# Fitting a nanobody to the loops of a PITH domain

How does a protein grip a surface that is mostly loops? This site, on a PITH domain-containing protein from Agaricomycetes, offered exposed backbone, small hydrophobic patches and a few acidic side chains. Covering such a surface means pairing its polar groups, which otherwise lose their water and get nothing in return.

All structures and binding changes here were computed, and none was confirmed by measurement.

The target sequence, possibly a single domain: MDEATPLDTPSESQAGYGDSTNLFQVVDRDKVNGLNLTVPEDAKELIKSWDMRENTEKYVDSGVDDQLIINVPFTQNVRLRSVLLKLGHGEWAPQRLRLYVNHPSGVGFDEADSLRTQLDIALLQGQSNVTEYPLRVAAFSNVFSISLFFSDAVGEEVTRMYYVGFKGDARQPTKDPNTHLDIAAEHSADAKVIDRLTEKNNTQVQIR

The starting nanobody: EVQLVESGGGLVQAGGSLRLSCVASGIILEGKILAWYRQPPGNERDWVATIFGDKTRYADSVKGRFTVSRDNAKNTLYLQMNSLEPEDTATYYCWDDWHKIWGQGTLVTVSS

Predicted complex (target, then binder):
């Protein structure tokens, strides 16, 4: 039951963020990094403005195998409502995505198997355009960094990604969102909700 | 002090071979994703090869001619380069993917 409040200012207070549903402006693009990329500096090229979302001139390929991790810090805390992806096509398309939130040093491959994932989903195949994946769990309500672990390429050799974007709400700026370091271990309580919401292959199968 | 130091570059005739070394200090290479890159004169840096545990992968331009390997006891990454071509002329760099560290590079010049 909602009655009109005297101060309905939340929509007014966000006027300074421009496109409040797209979070491009609050990704700390210069600190975006990846693991197992053939061109390490290109991790940030996945972070494109909305008008460039379908551009395929810059992309990342996984290096030694079909696994790669992209670590995305934000300049302020955000509520994530969805992730926006453009995958490689055909044999280069990853089939699985695991999401980890609020690991300021990023997530490594050894840690990924032991850390609780906030979401573990199958990626839609055969999409020609950027596809939106909803994030409907409480663990995404206060995020200052997100790690995206792409794996299980169709061809089993190389994962290619063209675009990673986010929709959600930008919270009030903090002085340094990356120094708002709730160490990953201190956020373990939030992981319980995500474990209940894990997707396919939540049958004790660990993807390496 | 943490650093990667490449060595083994030099001048070699086409068809020849070289072995590059990358010695790490201040970090342990075992268990890391390690790679070789090269920067031809006047061009951008290109990926050459990556090793992770027993897995290796190579750029198409060097596949079958170059071999990446690692000696954990010596904390050293290697690149064996065979059947060298003038197009292989470049400064070669090693890369530690976790620590985000480049070596300073070693020059390879392949003459025809």
């Amino acid at each position: 039951m909602d009655e009109a409040t005297p101060l309905d200012t939340p929509s007014e207070s966000q006027a300074g963020y421009g496109d409040s549903t797209n979070l491009f402006q609050v990704v700390d693009r210069d600190k975006v990094n990846g693991l197992n990329l053939t061109v390490p500096e290109d991790a940030k090229e996945l972070i494109k403005s909305w008008d460039m979302r379908e551009n395929t001139e810059k992309y990342v390929d996984s290096g030694v195998d079909d696994q790669l991790i992209i670590n995305v810090p934000f300049t302020q805390n955000v509520r994530l409502r969805s992730v926006l992806l453009k995958l490689g096509h055909g044999e280069w398309a990853p089939q699985r995505l695991r999401l980890y939130v609020n690991h300021p040093s990023g997530v490594g491959f050894d840690e990924a198997d032991s850390l609780r994932t906030q979401l573990d989903i199958a990626l839609l195949q055969g999409q020609s355009n950027v596809t939106e994946y909803p994030l409907r769990v409480a663990a995404f309500s206060n995020v200052f960094s997100i790690s995206l672990f792409f794996s299980d390429a169709v061809g089993e050799e190389v994962t290619r990604m063209y675009y990673v974007g986010f929709k959600g709400d930008a919270r009030q700026p903090t002085k340094d969102p990356n120094t708002h370091l709730d160490i990953a271990a201190e956020h373990s309580a939030d992981a319980k909700v995500i474990d209940r919401l894990t997707e396919k292959n939540n049958t004790q199968v660990q993807i390496r | 002090e943490v650093q990667l130091v490449e060595s083994g570059g030099g001048l070699v005739q086409a068809g020849g071979s070289l072995r590059l070394s990358c010695v790490a200090s201040g970090i342990i290479l075992e268990g890391k994703i390690l790679a070789w890159y090269r920067q031809p004169p006047g061009n951008e840096r290109d990926w050459v090869a990556t090793i992770f545990g027993d897995k290796t992968r190579y750029a198409d331009s060097v596949k079958g001619r170059f071999t990446v390997s690692r000696d954990n006891a010596k904390n050293t990454l290697y690149l064996q380069m065979n059947s060298l071509e003038p197009e292989d002329t470049a400064t070669y760099y090693c890369w530690d993917d976790w620590h985000k560290i480049w070596g300073q590079g070693t020059l390879v010049t392949v003459s025809s």

Numbering runs sequentially along each chain, not by an antibody scheme. Each mutant was built from, and compared with, the best design so far.

## p.Asp97Thr and p.Lys100Ile

In the binder's CDR3, Asp97 lay against target Leu35 and hydrogen-bonded to the Asn36 backbone. Lys100 met target Asn33 and bonded to the Gly34 backbone. With both replaced, the model expected binding to fall sharply. No reliable pose emerged. Lost backbone bonds were a plausible cause, though neither replacement could be blamed individually.

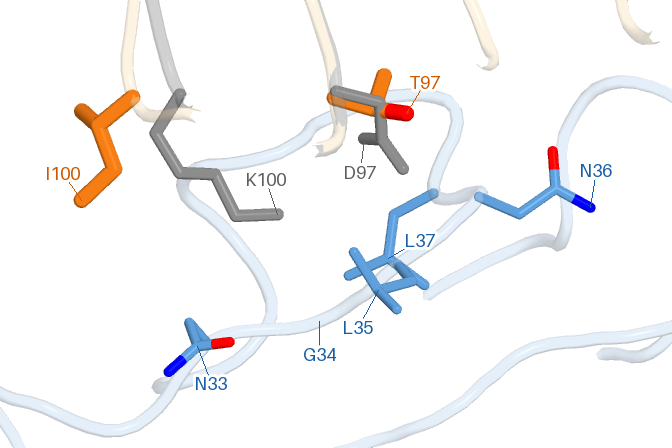
Superimposed designs show p.Asp97Thr and p.Lys100Ile near target Asn33 to Leu37, with old side chains gray, new ones orange and target residues blue. Throughout, dashed lines are the polar contacts of just the one model drawn; only those that persist from model to model count as bonds in the text.

## p.Phe52Tyr

The binder's Phe52, in CDR2, rested on target Val64. Adding a hydroxyl was predicted to make a better binder, and this mutant became the best design so far. Tyr52 kept the same contact. Its ring still suited the hydrophobic valine, but no new interaction explained the gain.

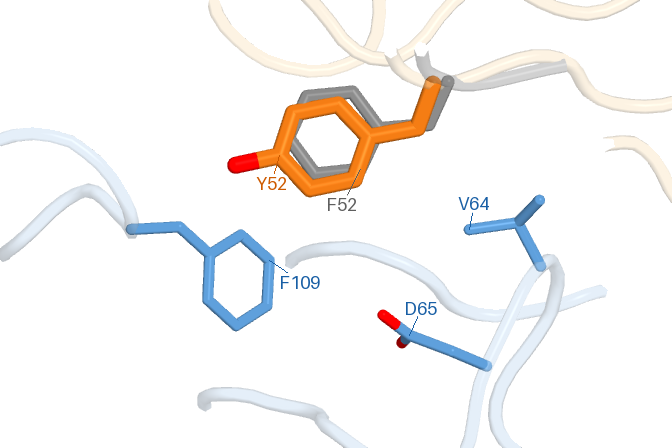
p.Phe52Tyr beside target Val64, Asp65 and Phe109.

## p.Ile33Thr and p.Arg57Tyr

Ile33, in CDR1, touched target Asn36 and Phe109. Arg57, in CDR2, hydrogen-bonded to the backbone of target Ser62 and Gly63 and leaned on Val64. With these replacements installed, the modelled binder proved far inferior, and could not be placed with confidence. Threonine offers less hydrophobic surface and tyrosine lacks arginine's multiple donors, so either might have contributed.

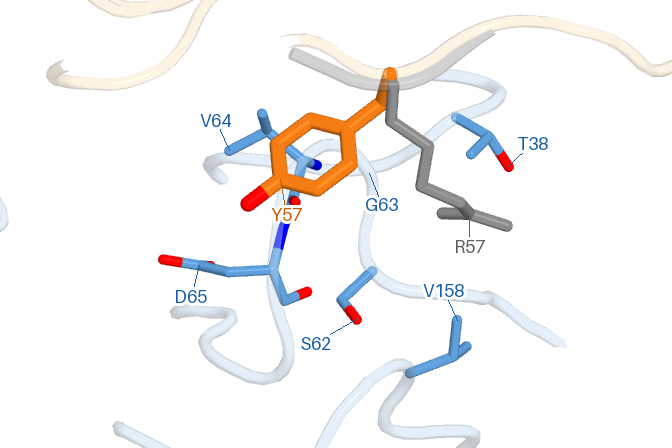
p.Arg57Tyr, with the designs superimposed, near target Ser62 to Asp65.

## p.Asp97Gln and p.Trp98Asp

This mutant changed Asp97, the partner of target Leu35 and Asn36, along with binder Trp98, which covered target Leu35, Val107 and Gly108. In silico, it looked like a major downgrade. Its pose was uncertain. Swapping a broad ring for a charge probably suited that nonpolar patch badly, although the glutamine could also have mattered.

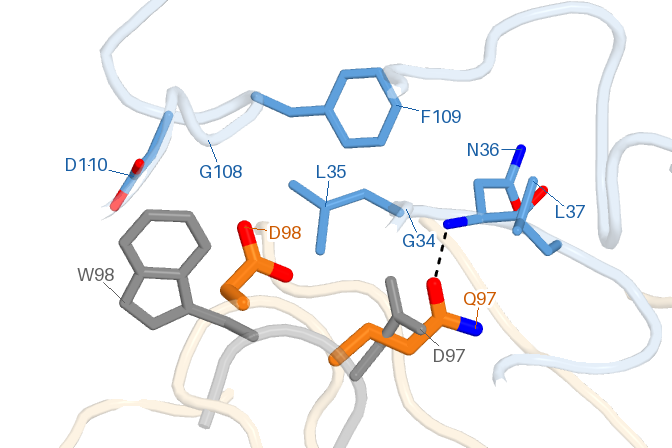
p.Asp97Gln and p.Trp98Asp near target Leu35, Asn36, Gly108 and Phe109.

## p.Ile33Val and p.Trp98Val

Binder Ile33 reached target Asn36 and Phe109, while Trp98 spanned Leu35, Val107 and Gly108. Once both became valine, the predicted interaction weakened greatly. Val33 only grazed Asn36, and Val98 only brushed Leu35. Both remained hydrophobic, which suggested that size mattered at one or both positions.

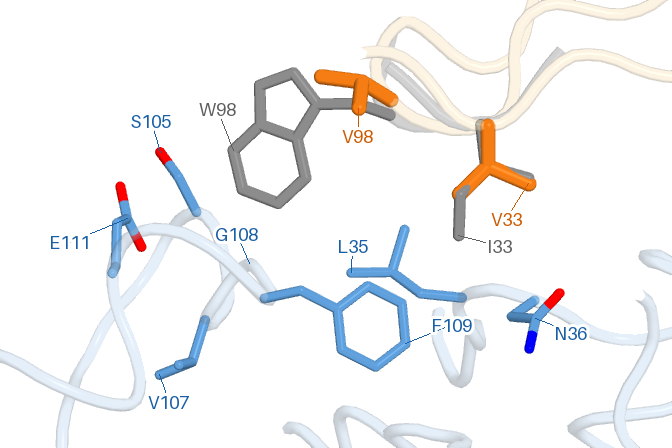
p.Ile33Val and p.Trp98Val with target Leu35, Asn36, Val107 and Phe109.

## p.Arg57His and p.Lys100Leu

Both original binder residues bonded to target backbone, Arg57 at Ser62 and Gly63, and Lys100 at Gly34. Arg57 also touched Val64. The paired change was computed to hurt binding badly, and gave no dependable pose. Histidine is shorter than arginine and leucine's side chain cannot donate a hydrogen bond, so both attachments may have suffered.

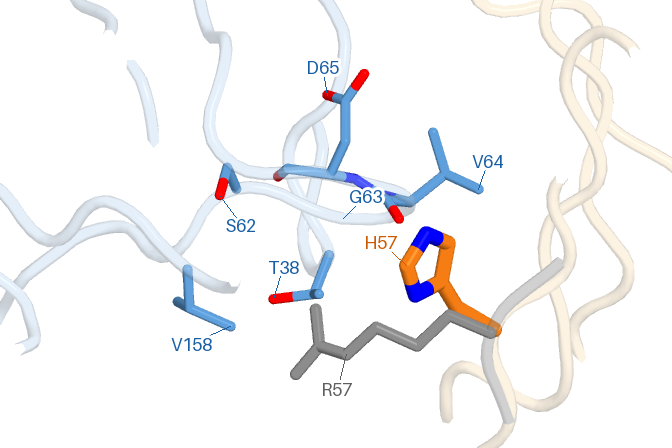
p.Arg57His in superimposed designs, facing target Ser62, Gly63 and Val64.

## p.His99Asn

His99 sat in CDR3 without a lasting target contact. For its replacement, the model expected binding to hold, and the Tyr52 design stayed in place. Asn99 found no steady partner either, consistent with a side chain that did little at the interface.

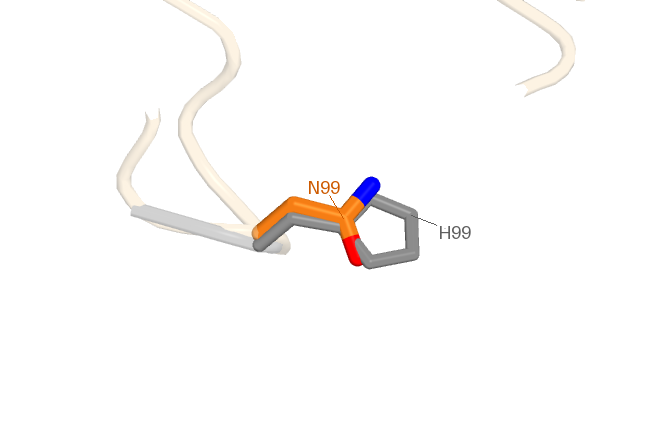
p.His99Asn, with no target residue near enough to draw.

## p.Ile33Leu

Here binder Ile33, which contacted target Asn36 and Phe109, changed alone. Its isomer was predicted to leave binding essentially unchanged, and was not kept. Leu33 retained Asn36 but lost Phe109, suggesting that the latter contact was dispensable when a similarly sized hydrophobe filled the position.

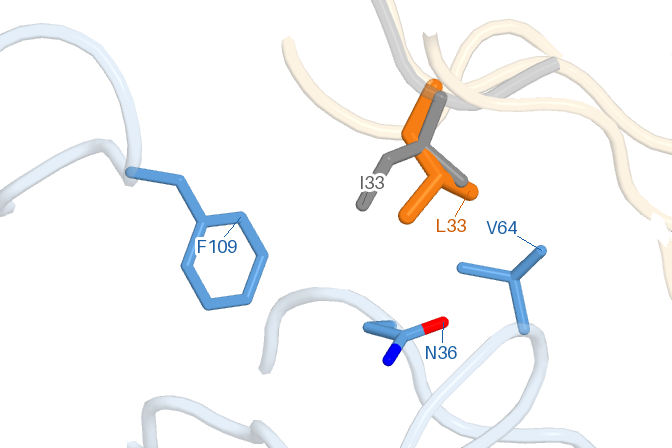
p.Ile33Leu among target Asn36, Val64 and Phe109.

## p.Arg57Trp

This replacement isolated binder Arg57, with its bonds to target Ser62 and Gly63 and its contact with Val64. With tryptophan installed, the binder was predicted to be far inferior. No convincing pose was found. Like tyrosine and histidine, tryptophan probably could not mimic a long, flexible arm presenting several donors to backbone carbonyls.

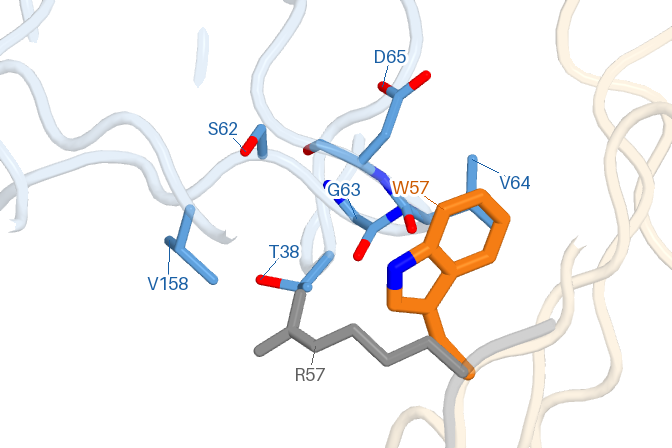
p.Arg57Trp, shown by superposition, near target Thr38 and Ser62 to Asp65.

## p.Ile28Thr and p.Tyr58Ser

Neither Ile28 in CDR1 nor Tyr58 in CDR2 touched the target consistently. In the computed comparison, replacing both looked like an upgrade, and this mutant became the best design so far. The smaller, polar residues made no steady contacts either. The interface therefore did not explain the gain, and neither replacement could take sole credit.

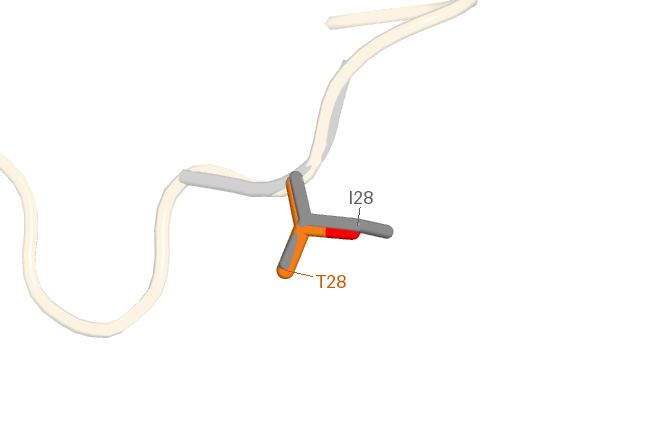
p.Ile28Thr in superimposed binders, with no target residue in drawing range.

## p.His99Asn with Thr28 and Ser58 in place

Binder His99 still lacked a regular partner in the updated design. Once asparagine was introduced, the predicted interaction persisted much as before, and the replacement was not carried forward. Asn99 again stayed unengaged, so this exchange appeared tolerated in both backgrounds.

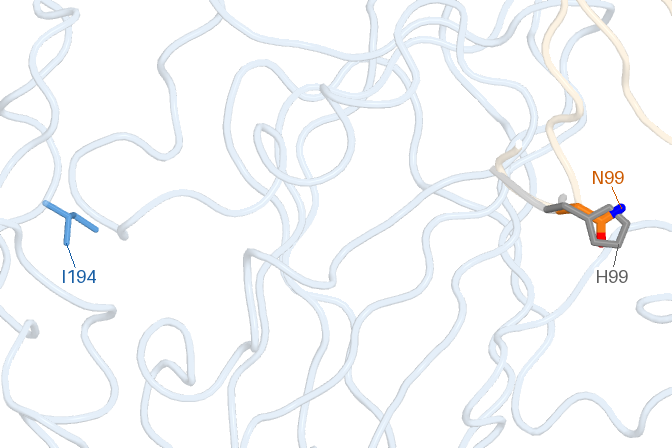
p.His99Asn with target Ile194 nearby.

## p.Asp97Ile

Binder Asp97, set against target Leu35 and bonded to the Asn36 backbone, was now replaced alone. The change was predicted to hurt binding severely, and left no trustworthy pose. Isoleucine might seem a natural neighbour for leucine, but its side chain cannot accept a hydrogen bond. Aspartate's polar role probably mattered more than hydrophobic contact.

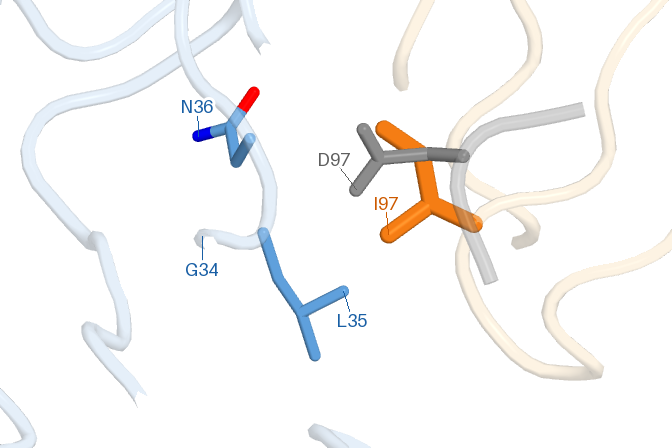
p.Asp97Ile beside target Gly34, Leu35 and Asn36.

## p.Lys100Met

Binder Lys100 lay along target Asn33 and bonded to the Gly34 backbone. For methionine, the model expected binding to fall, though less steeply than with the earlier paired replacements, and the mutant was set aside. Met100 kept Asn33 and reached target Lys192 and Arg196, while binder Trp98 picked up target Gly106. The Gly34 bond disappeared, however, and extra packing apparently could not compensate. Isoleucine and leucine had lacked lysine's amine too.

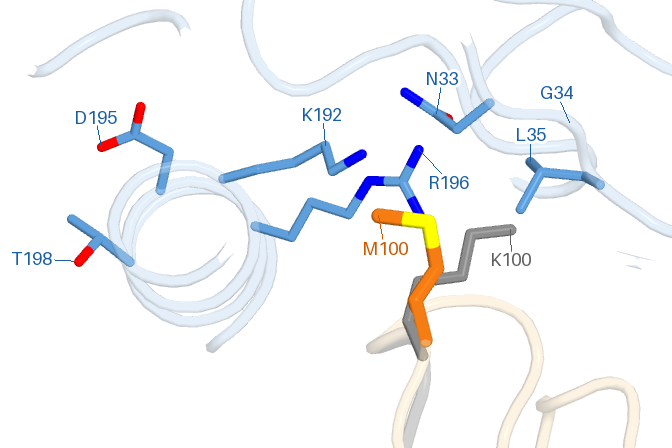
p.Lys100Met among target Asn33, Gly34, Lys192 and Arg196.

## p.Ile51Leu and p.Asp97Glu

Ile51, in CDR2, only skimmed target Val64, while Asp97 engaged Leu35 and the Asn36 backbone. The pair of replacements was predicted to make a much poorer binder, with no well-defined pose. Glutamate kept the charge but added a carbon, perhaps misplacing the carboxylate. A need for aspartate's exact geometry would fit all four replacements at 97, although Leu51 might have contributed here.

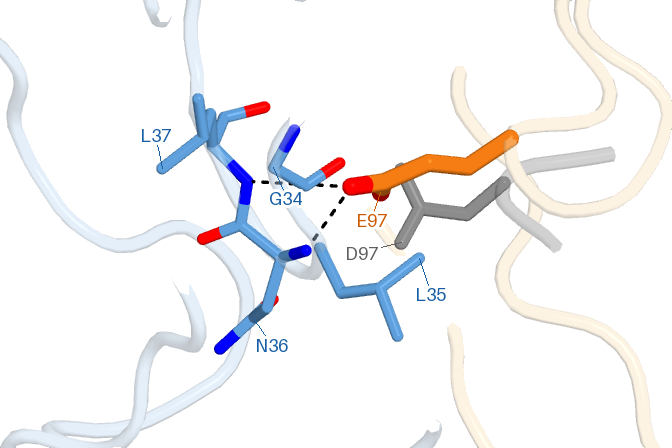
p.Asp97Glu near target Gly34 to Leu37.

## p.Ile101Val

Ile101, in CDR3, had no persistent target contact. With valine installed, the modelled binder proved equivalent, and the replacement was not adopted. Val101 also lacked a steady partner. Binder Trp98 gained a contact with target Gly106, without evident benefit.

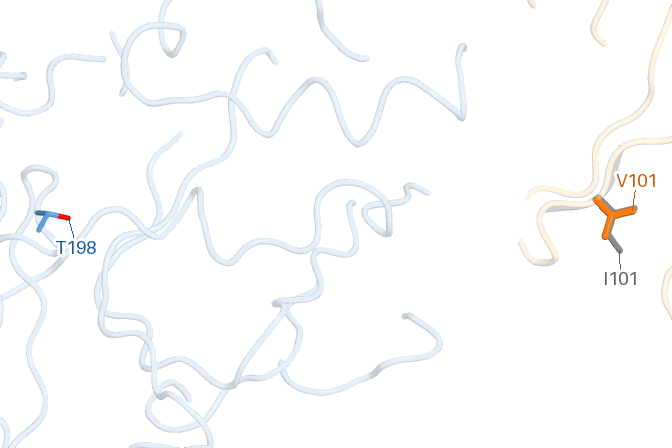
p.Ile101Val with target Thr198 nearby.

## The resulting design

The best design overall carried p.Ile28Thr, p.Phe52Tyr and p.Tyr58Ser. It was predicted to bind better than the start, with a confidently modelled interface.

Its sequence: EVQLVESGGGLVQAGGSLRLSCVASGITLEGKILAWYRQPPGNERDWVATIYGDKTRSADSVKGRFTVSRDNAKNTLYLQMNSLEPEDTATYYCWDDWHKIWGQGTLVTVSS

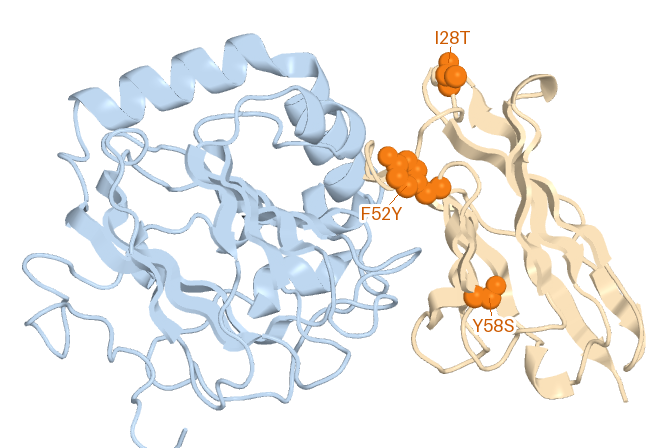
The whole complex, with the target pale blue, the binder pale orange and the side chains that differ from the start as orange spheres.

## What this target wants

The predictions favored precise polar partners for the target's backbone: binder Arg57 for Ser62 and Gly63, Asp97 for Asn36, and Lys100 for Gly34. Single replacements supported each of these.

Around them, the models favored tyrosine at binder position 52 over target Val64, and isoleucine or leucine at 33 against Asn36. Trp98 probably supplied useful breadth over target Leu35, Val107 and Gly108, though it was never changed alone. Thr28 and Ser58 were favored as a pair, while 99 and 101 tolerated conservative changes.

Other modelled contacts went untested. Binder Arg45 and Lys55 formed salt bridges with target Glu41 and Asp65, and Tyr37 bonded to the backbone of target Leu37 and Thr38. Binder Trp47, Thr50 and Trp95 covered target Thr38, Val64 and Pro40, respectively.

The predictions argued against rings at 57, departures from aspartate at 97, and shrinking 33 and 98 together. Above all, they disfavored trading a backbone hydrogen bond for hydrophobic bulk.